Supplementary Note: Stepwise mutation of a helical minibinder against an NlpC/P60 domain

The surface that the binder covers is a group of loops on an NlpC/P60 domain-containing protein from Mycobacteriaceae. One loop is rich in aromatic residues, one carries an aspartate and a lysine, and one runs through a threonine, a glycine and a glutamate. All the structures below, and every gain, loss or tie in binding, are computational estimates, not measurements.

Target sequence: MGAAMSKLGTWYLWGGKGRPEDGGRVDCSGLTGFAYRRMGIEIGPDTYTQVNKGVQVSVNDLRKGDLVFSYWGADGKAGPGHVSMVVEDGNRATAKVIQAPQTGEQVKITGVPRDYVMVKRILH
Starting binder sequence: MSKEEKSKINKAHAFESLLDIEAQVEYMYENGYSEKTILRKINRALKGIKKNLPAEYKEVKRRAMRFFRKLISQ

Co-folded model of the target and the binder:
Amino acid sequence: MGAAMSKLGTWYLWGGKGRPEDGGRVDCSGLTGFAYRRMGIEIGPDTYTQVNKGVQVSVNDLRKGDLVFSYWGADGKAGPGHVSMVVEDGNRATAKVIQAPQTGEQVKITGVPRDYVMVKRILH
Amino acid sequence: MSKEEKSKINKAHAFESLLDIEAQVEYMYENGYSEKTILRKINRALKGIKKNLPAEYKEVKRRAMRFFRKLISQ
Repeated sequence: MGAAMSKLGTWYLWGGKGRPEDGGRVDCSGLTGFAYRRMGIEIGPDTYTQVNKGVQVSVNDLRKGDLVFSYWGADGKAGPGHVSMVVEDGNRATAKVIQAPQTGEQVKITGVPRDYVMVKRILH
Repeated sequence: MSKEEKSKINKAHAFESLLDIEAQVEYMYENGYSEKTILRKINRALKGIKKNLPAEYKEVKRRAMRFFRKLISQ
């Protein structure tokens, strides 16, 4: 989880994976992928792959490392459009996540996204 | 860091953000996303730029919208 925290303040780059060619920048799934890769775990390159990893868990029992997926993709695409990672345990109201939100923003810590649709636990 | 150095850094981030918007818009257009969906994505990015790079916001908005309009008018 410390790997994700090291990206605080890094500018969002669509398609960014945290590699030297990205200048260390990440997109939403690039941040989560980077964090898990540092632990030796491959969770996939995008939200559509990552949402299929691990086990589904309750938003009422969020633990560090849990992946919180938000809103389904536009135009009926099967899969979420965003992912964040829990960095402070809690429930929907009290937990904190780290995320690379979107172009024009920097990696930041926020509360759990109100538009969450799925929570996955990779290490169970 | 001087004001001039901060301004150059912010302009670089704004330019990179503009290129990032253009790449996403082009990808979405080529992959059949509706114009409404694409515009929503642009507007969300512009909201972030307005908050984080306010001095550069107007120019980024102008160029992003010009790119979008040109792309969909093909």

On the target, the aromatic loop spans Trp11 to Trp14, the charged loop includes Asp75 and Lys77, and the third loop runs from Gln102 to Glu105. The 74-residue binder meets them mainly with two helices. In the starting model, helix 1 places His13, Asp20, Ala23, Gln24 and Tyr27 along the target's tryptophans, while Glu16 forms a salt bridge with target Arg25. Helix 2 and the loop after it bring Arg44, Ala45, Ile49, Asn52 and Leu53 to the third loop and Trp11. Each mutant below is compared with the parent, meaning the best design at that point.

1. The likely effect of combining Asp20→Ala, Arg44→Tyr and Leu53→Ile is that binding gets much weaker, so the starting design remains the parent. In the parent, Asp20 on helix 1 touches target Leu13, Trp14 and Thr103 and hydrogen-bonds to Thr103 and to the backbone of Trp14. Arg44 on helix 2 lies on Gln102 and bonds to it through its own backbone, and Leu53 rests on Trp11. The model finds no dependable placement for the mutant. Alanine cannot replace the side-chain hydrogen bonds of Asp20, which may contribute, but the three mutations are not separated.

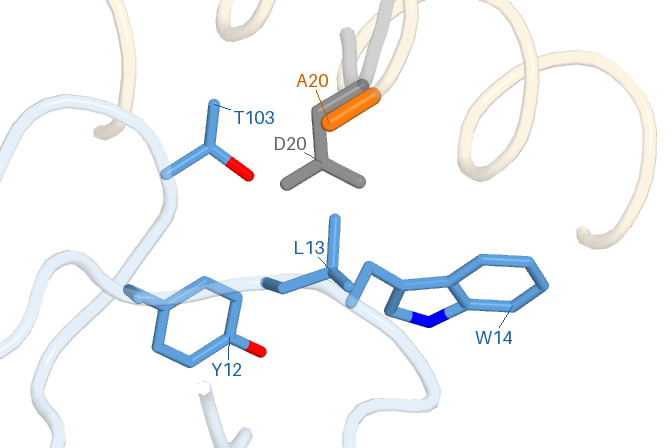
Close-up of Asp20→Ala on the binder, with the old side chain in gray, the new one in orange and target residues Tyr12, Leu13, Trp14 and Thr103 in blue. Throughout, dashed lines are the polar contacts of just the one model drawn; the description keeps to bonds found in a majority of the models.

2. For the Ser17→Asn variant, the predicted strength of binding grows by a large margin, and this mutant becomes the new parent. Ser17, on the target-facing side of helix 1, makes only slight contact with target Thr103 and Gly104. Asn17 lies against Trp11 and hydrogen-bonds through its side chain to the backbone of Gly104. The longer, polar amide probably reaches a partner that serine does not. As the only mutation here, it can be credited with the predicted gain.

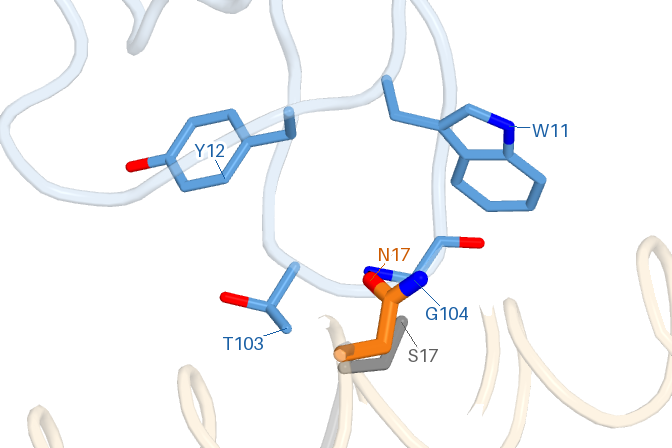
Close-up of Ser17→Asn on the binder, with target residues Trp11, Tyr12, Thr103 and Gly104.

3. The Ile21→Phe, Ala45→His, Gly48→Met mutant is a drop: it is predicted to bind the target much worse, and the parent stands. All three positions face the target's third loop. Ile21 grazes Thr103, Ala45 sits against Thr103, and Gly48 lies at the edge of Gly104 and Glu105. The mutant has no reliable modelled pose, so its new contacts cannot be read. All three replacements are bulkier, and crowding against this loop is a plausible cause, though no single mutation can be blamed.

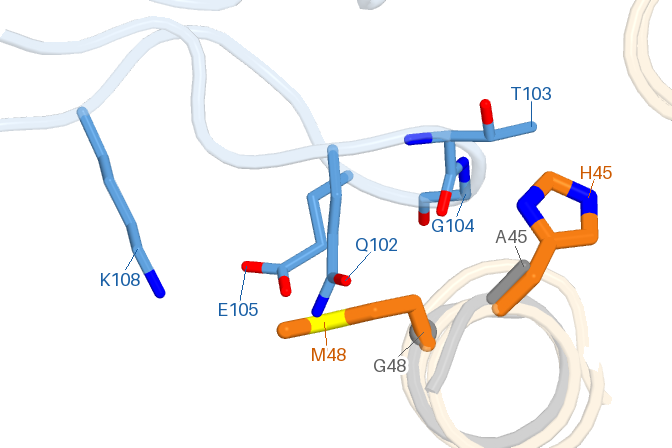
Close-up of Gly48→Met and Ala45→His, with the variant laid onto the earlier design's pose and target residues Gln102, Thr103, Gly104, Glu105 and Lys108.

4. For binding to the target, the set Ala23→Glu, Tyr33→Phe and Ile49→Val is predicted to be strongly harmful, and the parent is kept. Residue 23, on helix 1, touches target Trp14 both as alanine and as glutamate. In the loop between the helices, Tyr33 contacts Lys77, whereas Phe33 contacts Asp75. On helix 2, Ile49 packs against Gly104, and the shorter valine nearly loses that contact. These modest changes do not clearly account for so large a predicted loss.

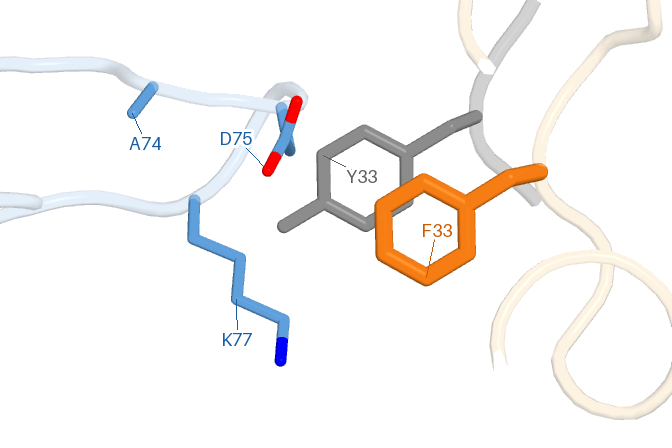
Close-up of Tyr33→Phe in the triple mutant, with target residues Ala74, Asp75 and Lys77.

5. Carrying Tyr33→Phe alone, the binder is predicted to bind like the parent, which is retained. The ring again moves from target Lys77 to Asp75, as it does in the preceding triple mutant. The two side chains differ only by a hydroxyl, which therefore seems to matter little at this loop position. By inference, the loss in the triple mutant comes from Ala23→Glu, Ile49→Val or the combination.

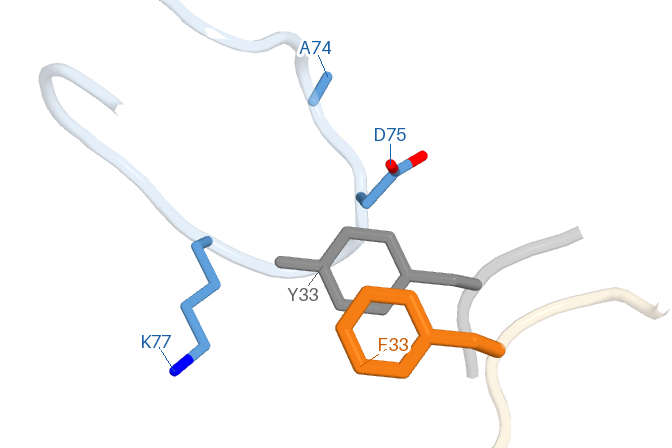
Close-up of Tyr33→Phe as a single mutation, with target residues Ala74, Asp75 and Lys77.

6. The likely effect of Gln24→Asn, Gly48→Lys and Leu53→Ile together is that binding gets much weaker, and the parent does not change. Gln24 on helix 1 lies on target Trp14 and hydrogen-bonds to Thr103. Gly48 sits lightly beside Gly104 and Glu105, and Leu53 covers Trp11. None of these contacts can be traced in the mutant, whose modelled pose is unreliable. Asparagine keeps the amide of glutamine but is shorter, so it may fall short of Thr103. The other two mutations could matter as much.

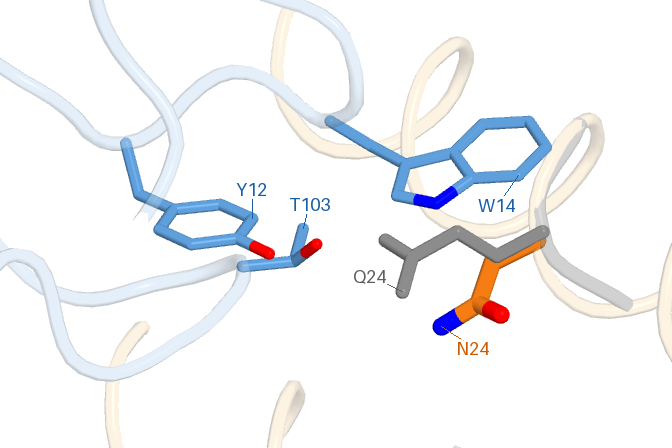
Close-up of Gln24→Asn, with the variant laid onto the earlier design's pose and target residues Tyr12, Trp14 and Thr103.

7. For the Arg44→Lys, Ala45→Leu variant, the predicted strength of binding persists, neither growing nor shrinking, and the parent stays in place. At the start of helix 2, Lys44 keeps the contact of Arg44 with target Gln102 and adds a hydrogen bond from its own backbone. Leu45 keeps the contact of Ala45 with Thr103 and extends to Gln102. Lysine preserves the positive charge of arginine, which fits the mild result. The added contacts bring no predicted benefit.

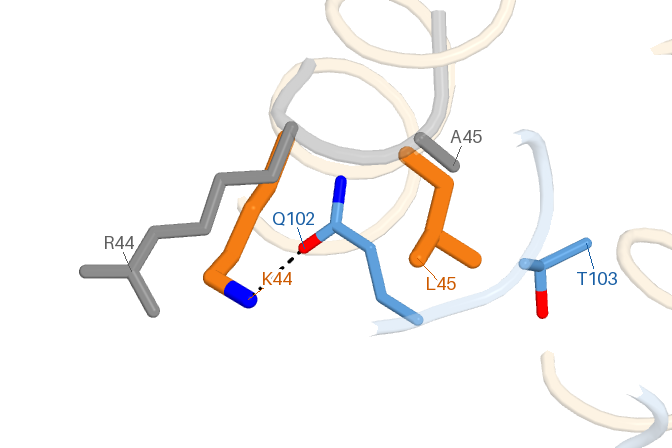
Close-up of Ala45→Leu and Arg44→Lys, with target residues Gln102 and Thr103.

8. The Asn17→Ile, Asp20→Ser, Leu53→Met mutant is a drop, with much worse predicted binding to the target, and it is not carried forward. The parent's Asn17 touches Trp11 and hydrogen-bonds to the backbone of Gly104, Asp20 bonds to Thr103 and the backbone of Trp14, and Leu53 covers Trp11. The model does not settle on a pose for the mutant. Isoleucine has no polar group with which to replace the side-chain hydrogen bond of Asn17, a likely part of the problem. The shares of the three mutations remain unknown.

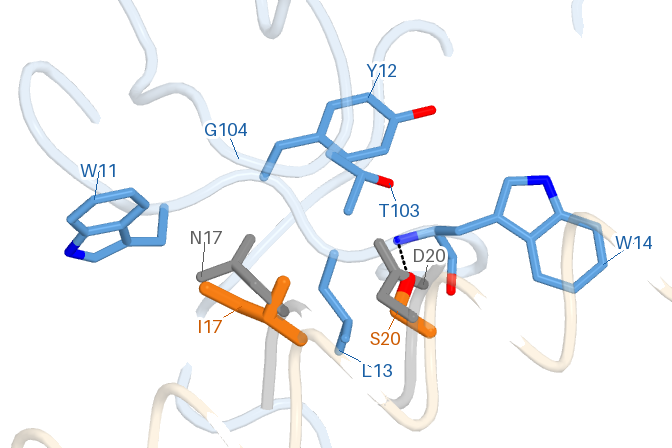
Close-up of Asp20→Ser and Asn17→Ile, with target residues Trp11, Tyr12, Leu13, Trp14, Thr103 and Gly104.

9. For binding to the target, Ala45→Tyr combined with Asn52→Lys is predicted to be severely harmful, so the parent carries on. Asn52, near the end of helix 2, lies on target Trp11 and hydrogen-bonds through its side chain to the backbone of Gly104. Ala45 packs against Thr103. No trustworthy pose emerges for the mutant. Tyrosine is far larger than alanine, and lysine replaces a neutral amide with a charged chain; either change could disturb the fit, and the pair does not show which does.

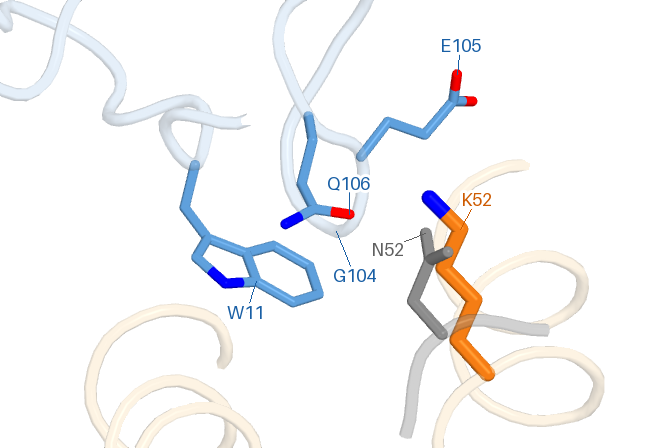
Close-up of Asn52→Lys, with target residues Trp11, Gly104, Glu105 and Gln106.

10. Carrying His13→Leu and Tyr33→Arg, the binder is predicted to bind worse than the parent, which is kept. Leu13, near the start of helix 1, still packs on target Trp11 as His13 does. In the loop, Arg33 gives up the contact of Tyr33 with Lys77 but packs on Asp75 and hydrogen-bonds to its backbone. Judged by contacts alone, the mutant loses little, so the contacts do not explain the decline, and it cannot be assigned to either mutation.

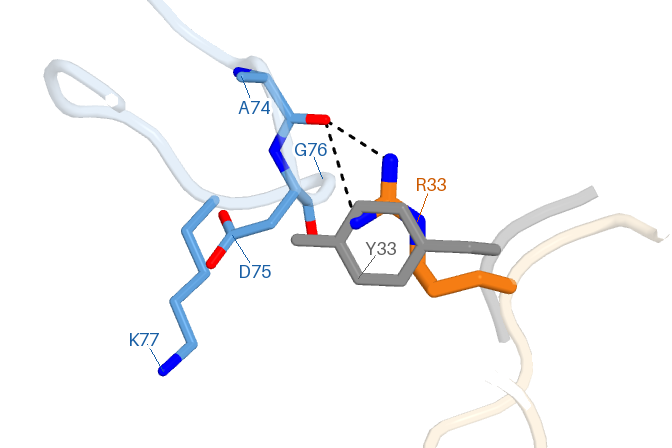
Close-up of Tyr33→Arg, with target residues Ala74, Asp75, Gly76 and Lys77.

11. The likely effect of Lys51→Arg is that binding gets neither stronger nor weaker, and the parent is unchanged. Lys51 on helix 2 has no lasting contact with the target. Arg51 forms a salt bridge with target Glu105 but also lies near Lys108, which carries the same positive charge. Attraction to one residue may be offset by repulsion from the other.

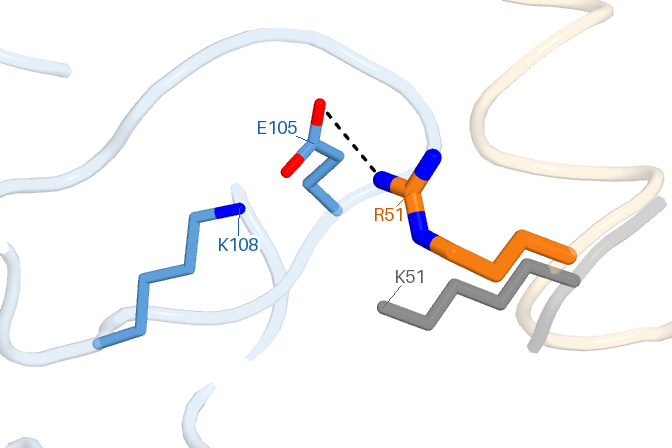
Close-up of Lys51→Arg, with target residues Glu105 and Lys108.

12. For the His13→Gln, Gly48→Ala variant, the predicted strength of binding grows, and this mutant becomes the parent. Gln13 keeps the contact with target Trp11. On helix 2, Ala48 packs properly against Gly104 and Glu105, where Gly48 makes only passing contact. There are costs: Asn17 loses its contact with Trp11 and its hydrogen bond to the backbone of Gly104, and Ile49 loses its contact with Gly104. The small methyl group of alanine may improve the fit to the third loop, but the two mutations are not tested apart.

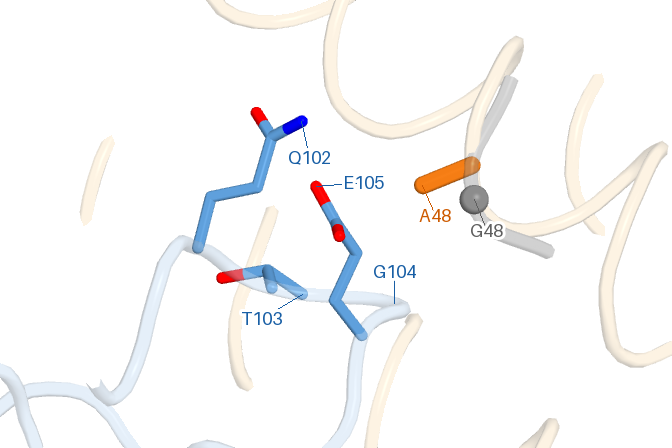
Close-up of Gly48→Ala, with target residues Gln102, Thr103, Gly104 and Glu105.

13. The Asn17→Asp, Tyr33→Phe, Asn52→Tyr mutant is a drop, predicted to bind the target much worse, and the parent stays. In this parent, Asn17 rests on target Thr103, Tyr33 on Lys77, and Asn52 on Trp11 with a side-chain hydrogen bond to the backbone of Gly104. The mutant yields no credible pose. Tyr33→Phe is neutral by itself in an earlier parent, so suspicion falls on the other two. Tyr52 is much bulkier than asparagine and may not fit, while Asp17 adds a negative charge; their effects are not separated.

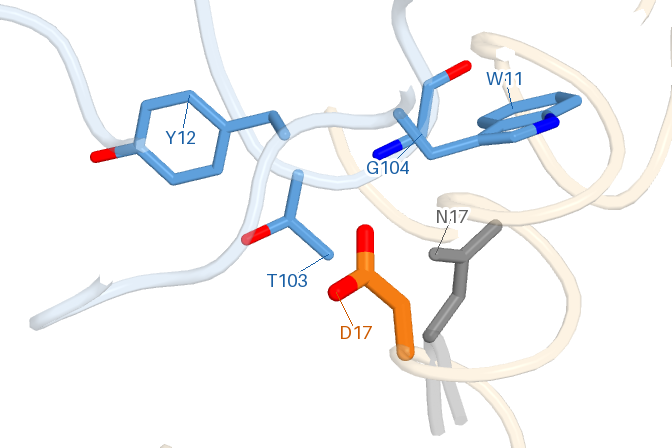
Close-up of Asn17→Asp, with the variant laid onto the earlier design's pose and target residues Trp11, Tyr12, Thr103 and Gly104.

14. For binding to the target, Tyr33→Phe is predicted to be inconsequential in the current parent too, and the parent remains as it is. This time the ring stays against target Lys77 before and after the mutation. The result again suggests that the aromatic ring suffices here without its hydroxyl.

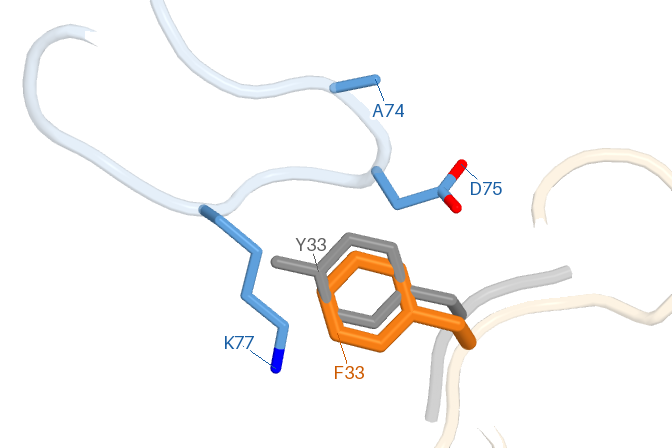
Close-up of Tyr33→Phe in the later parent, with target residues Ala74, Asp75 and Lys77.

15. Carrying Ala23→Lys, Ser34→His and Ala45→Gln, the binder is predicted to bind better than the parent and replaces it. Lys23 stays against target Trp14. His34, in the loop, loses both hydrogen bonds that Ser34 makes to Asp75. Gln45 packs on Thr103 and hydrogen-bonds to it, where Ala45 makes only marginal contact. Ile21 also gains contact with Thr103, while Arg44 leaves Gln102. The new polar contact of Gln45 may outweigh what is lost at Asp75, but the gain belongs to the set as a whole.

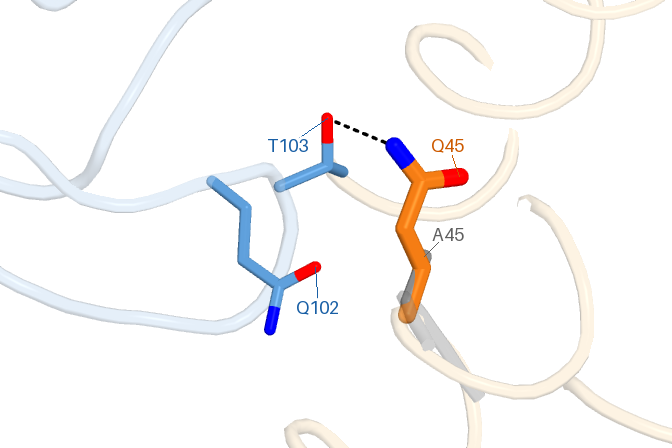
Close-up of Ala45→Gln, with target residues Gln102 and Thr103.

16. The likely effect of Gln13→His with Ala48→Gly is that binding gets weaker, and the parent is retained. His13 packs on target Trp11 and adds a hydrogen bond to it, Asn17 regains Trp11 and the backbone of Gly104, and Ile49 regains Gly104. Against this, Gly48 gives up the firm contact of Ala48 with Gly104 and Glu105. The mutant therefore recovers several contacts yet is predicted to be worse, so counting contacts does not explain the result. It does agree with the gain seen when the same two positions change the other way.

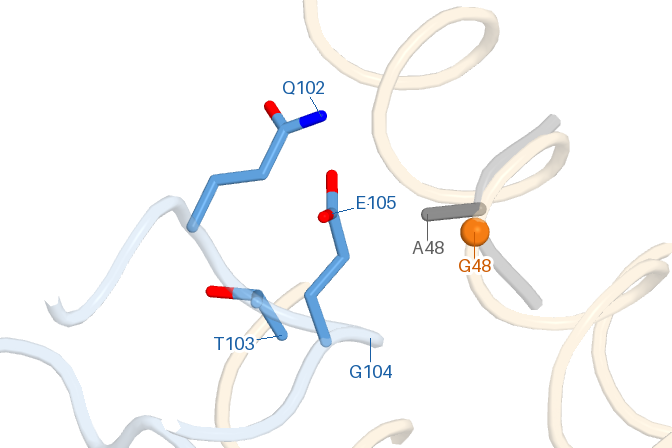
Close-up of Ala48→Gly, with target residues Gln102, Thr103, Gly104 and Glu105.

The best design overall is the Ala23→Lys, Ser34→His, Ala45→Gln mutant, which also carries Ser17→Asn, His13→Gln and Gly48→Ala. Its predicted binding is far better than that of the starting design, and its modelled interface is confident.

Final binder sequence: MSKEEKSKINKAQAFENLLDIEKQVEYMYENGYHEKTILRKINRQLKAIKKNLPAEYKEVKRRAMRFFRKLISQ

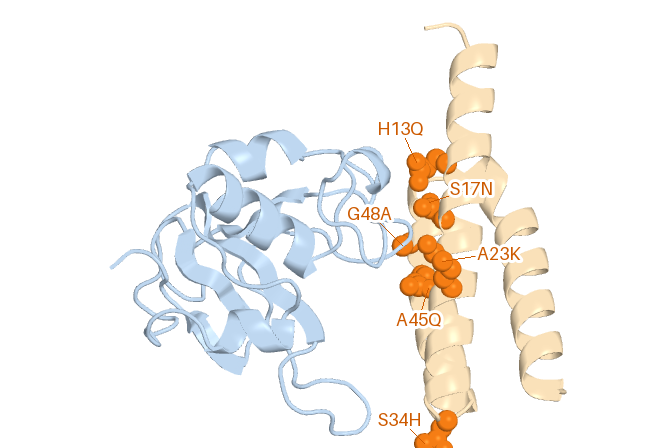
The whole final complex, with the target in pale blue, the binder in pale orange and the side chains that differ from the start shown as orange spheres.

Taken together, the predictions favor a binder that covers the target's tryptophans and supplies well-placed polar groups to the loop from Gln102 to Glu105. On helix 1, Asp20 and Gln24 join Trp14 to Thr103, and every set that replaces either one fails badly, though never in isolation. Position 17 favors asparagine: its gain over serine is the clearest single result, while isoleucine and aspartate appear only in failing sets. Glutamine at 13 and alanine at 48 are favored as a pair. Methionine and lysine at 48 occur only in sets with large losses, which hints that a small side chain suits this spot.

On helix 2, Asn52 offers both contact with Trp11 and a hydrogen bond to the backbone of Gly104, and the sets that bring in lysine or tyrosine there fail. Leu53 is best left alone, since isoleucine and methionine appear only in failing sets. Position 45 accepts leucine, and glutamine there belongs to a winning set, whereas histidine and tyrosine accompany large losses. At 23, lysine appears in a gain and glutamate in a loss, both in company. Position 33 needs no hydroxyl, and arginine at 51 adds nothing. Glu16, paired with target Arg25, and Tyr27, against Trp14, are never varied, so their importance is untested. The predictions advise against bulky swaps near the third loop, against losing polar groups that reach it, and against judging a mutant by its number of contacts alone.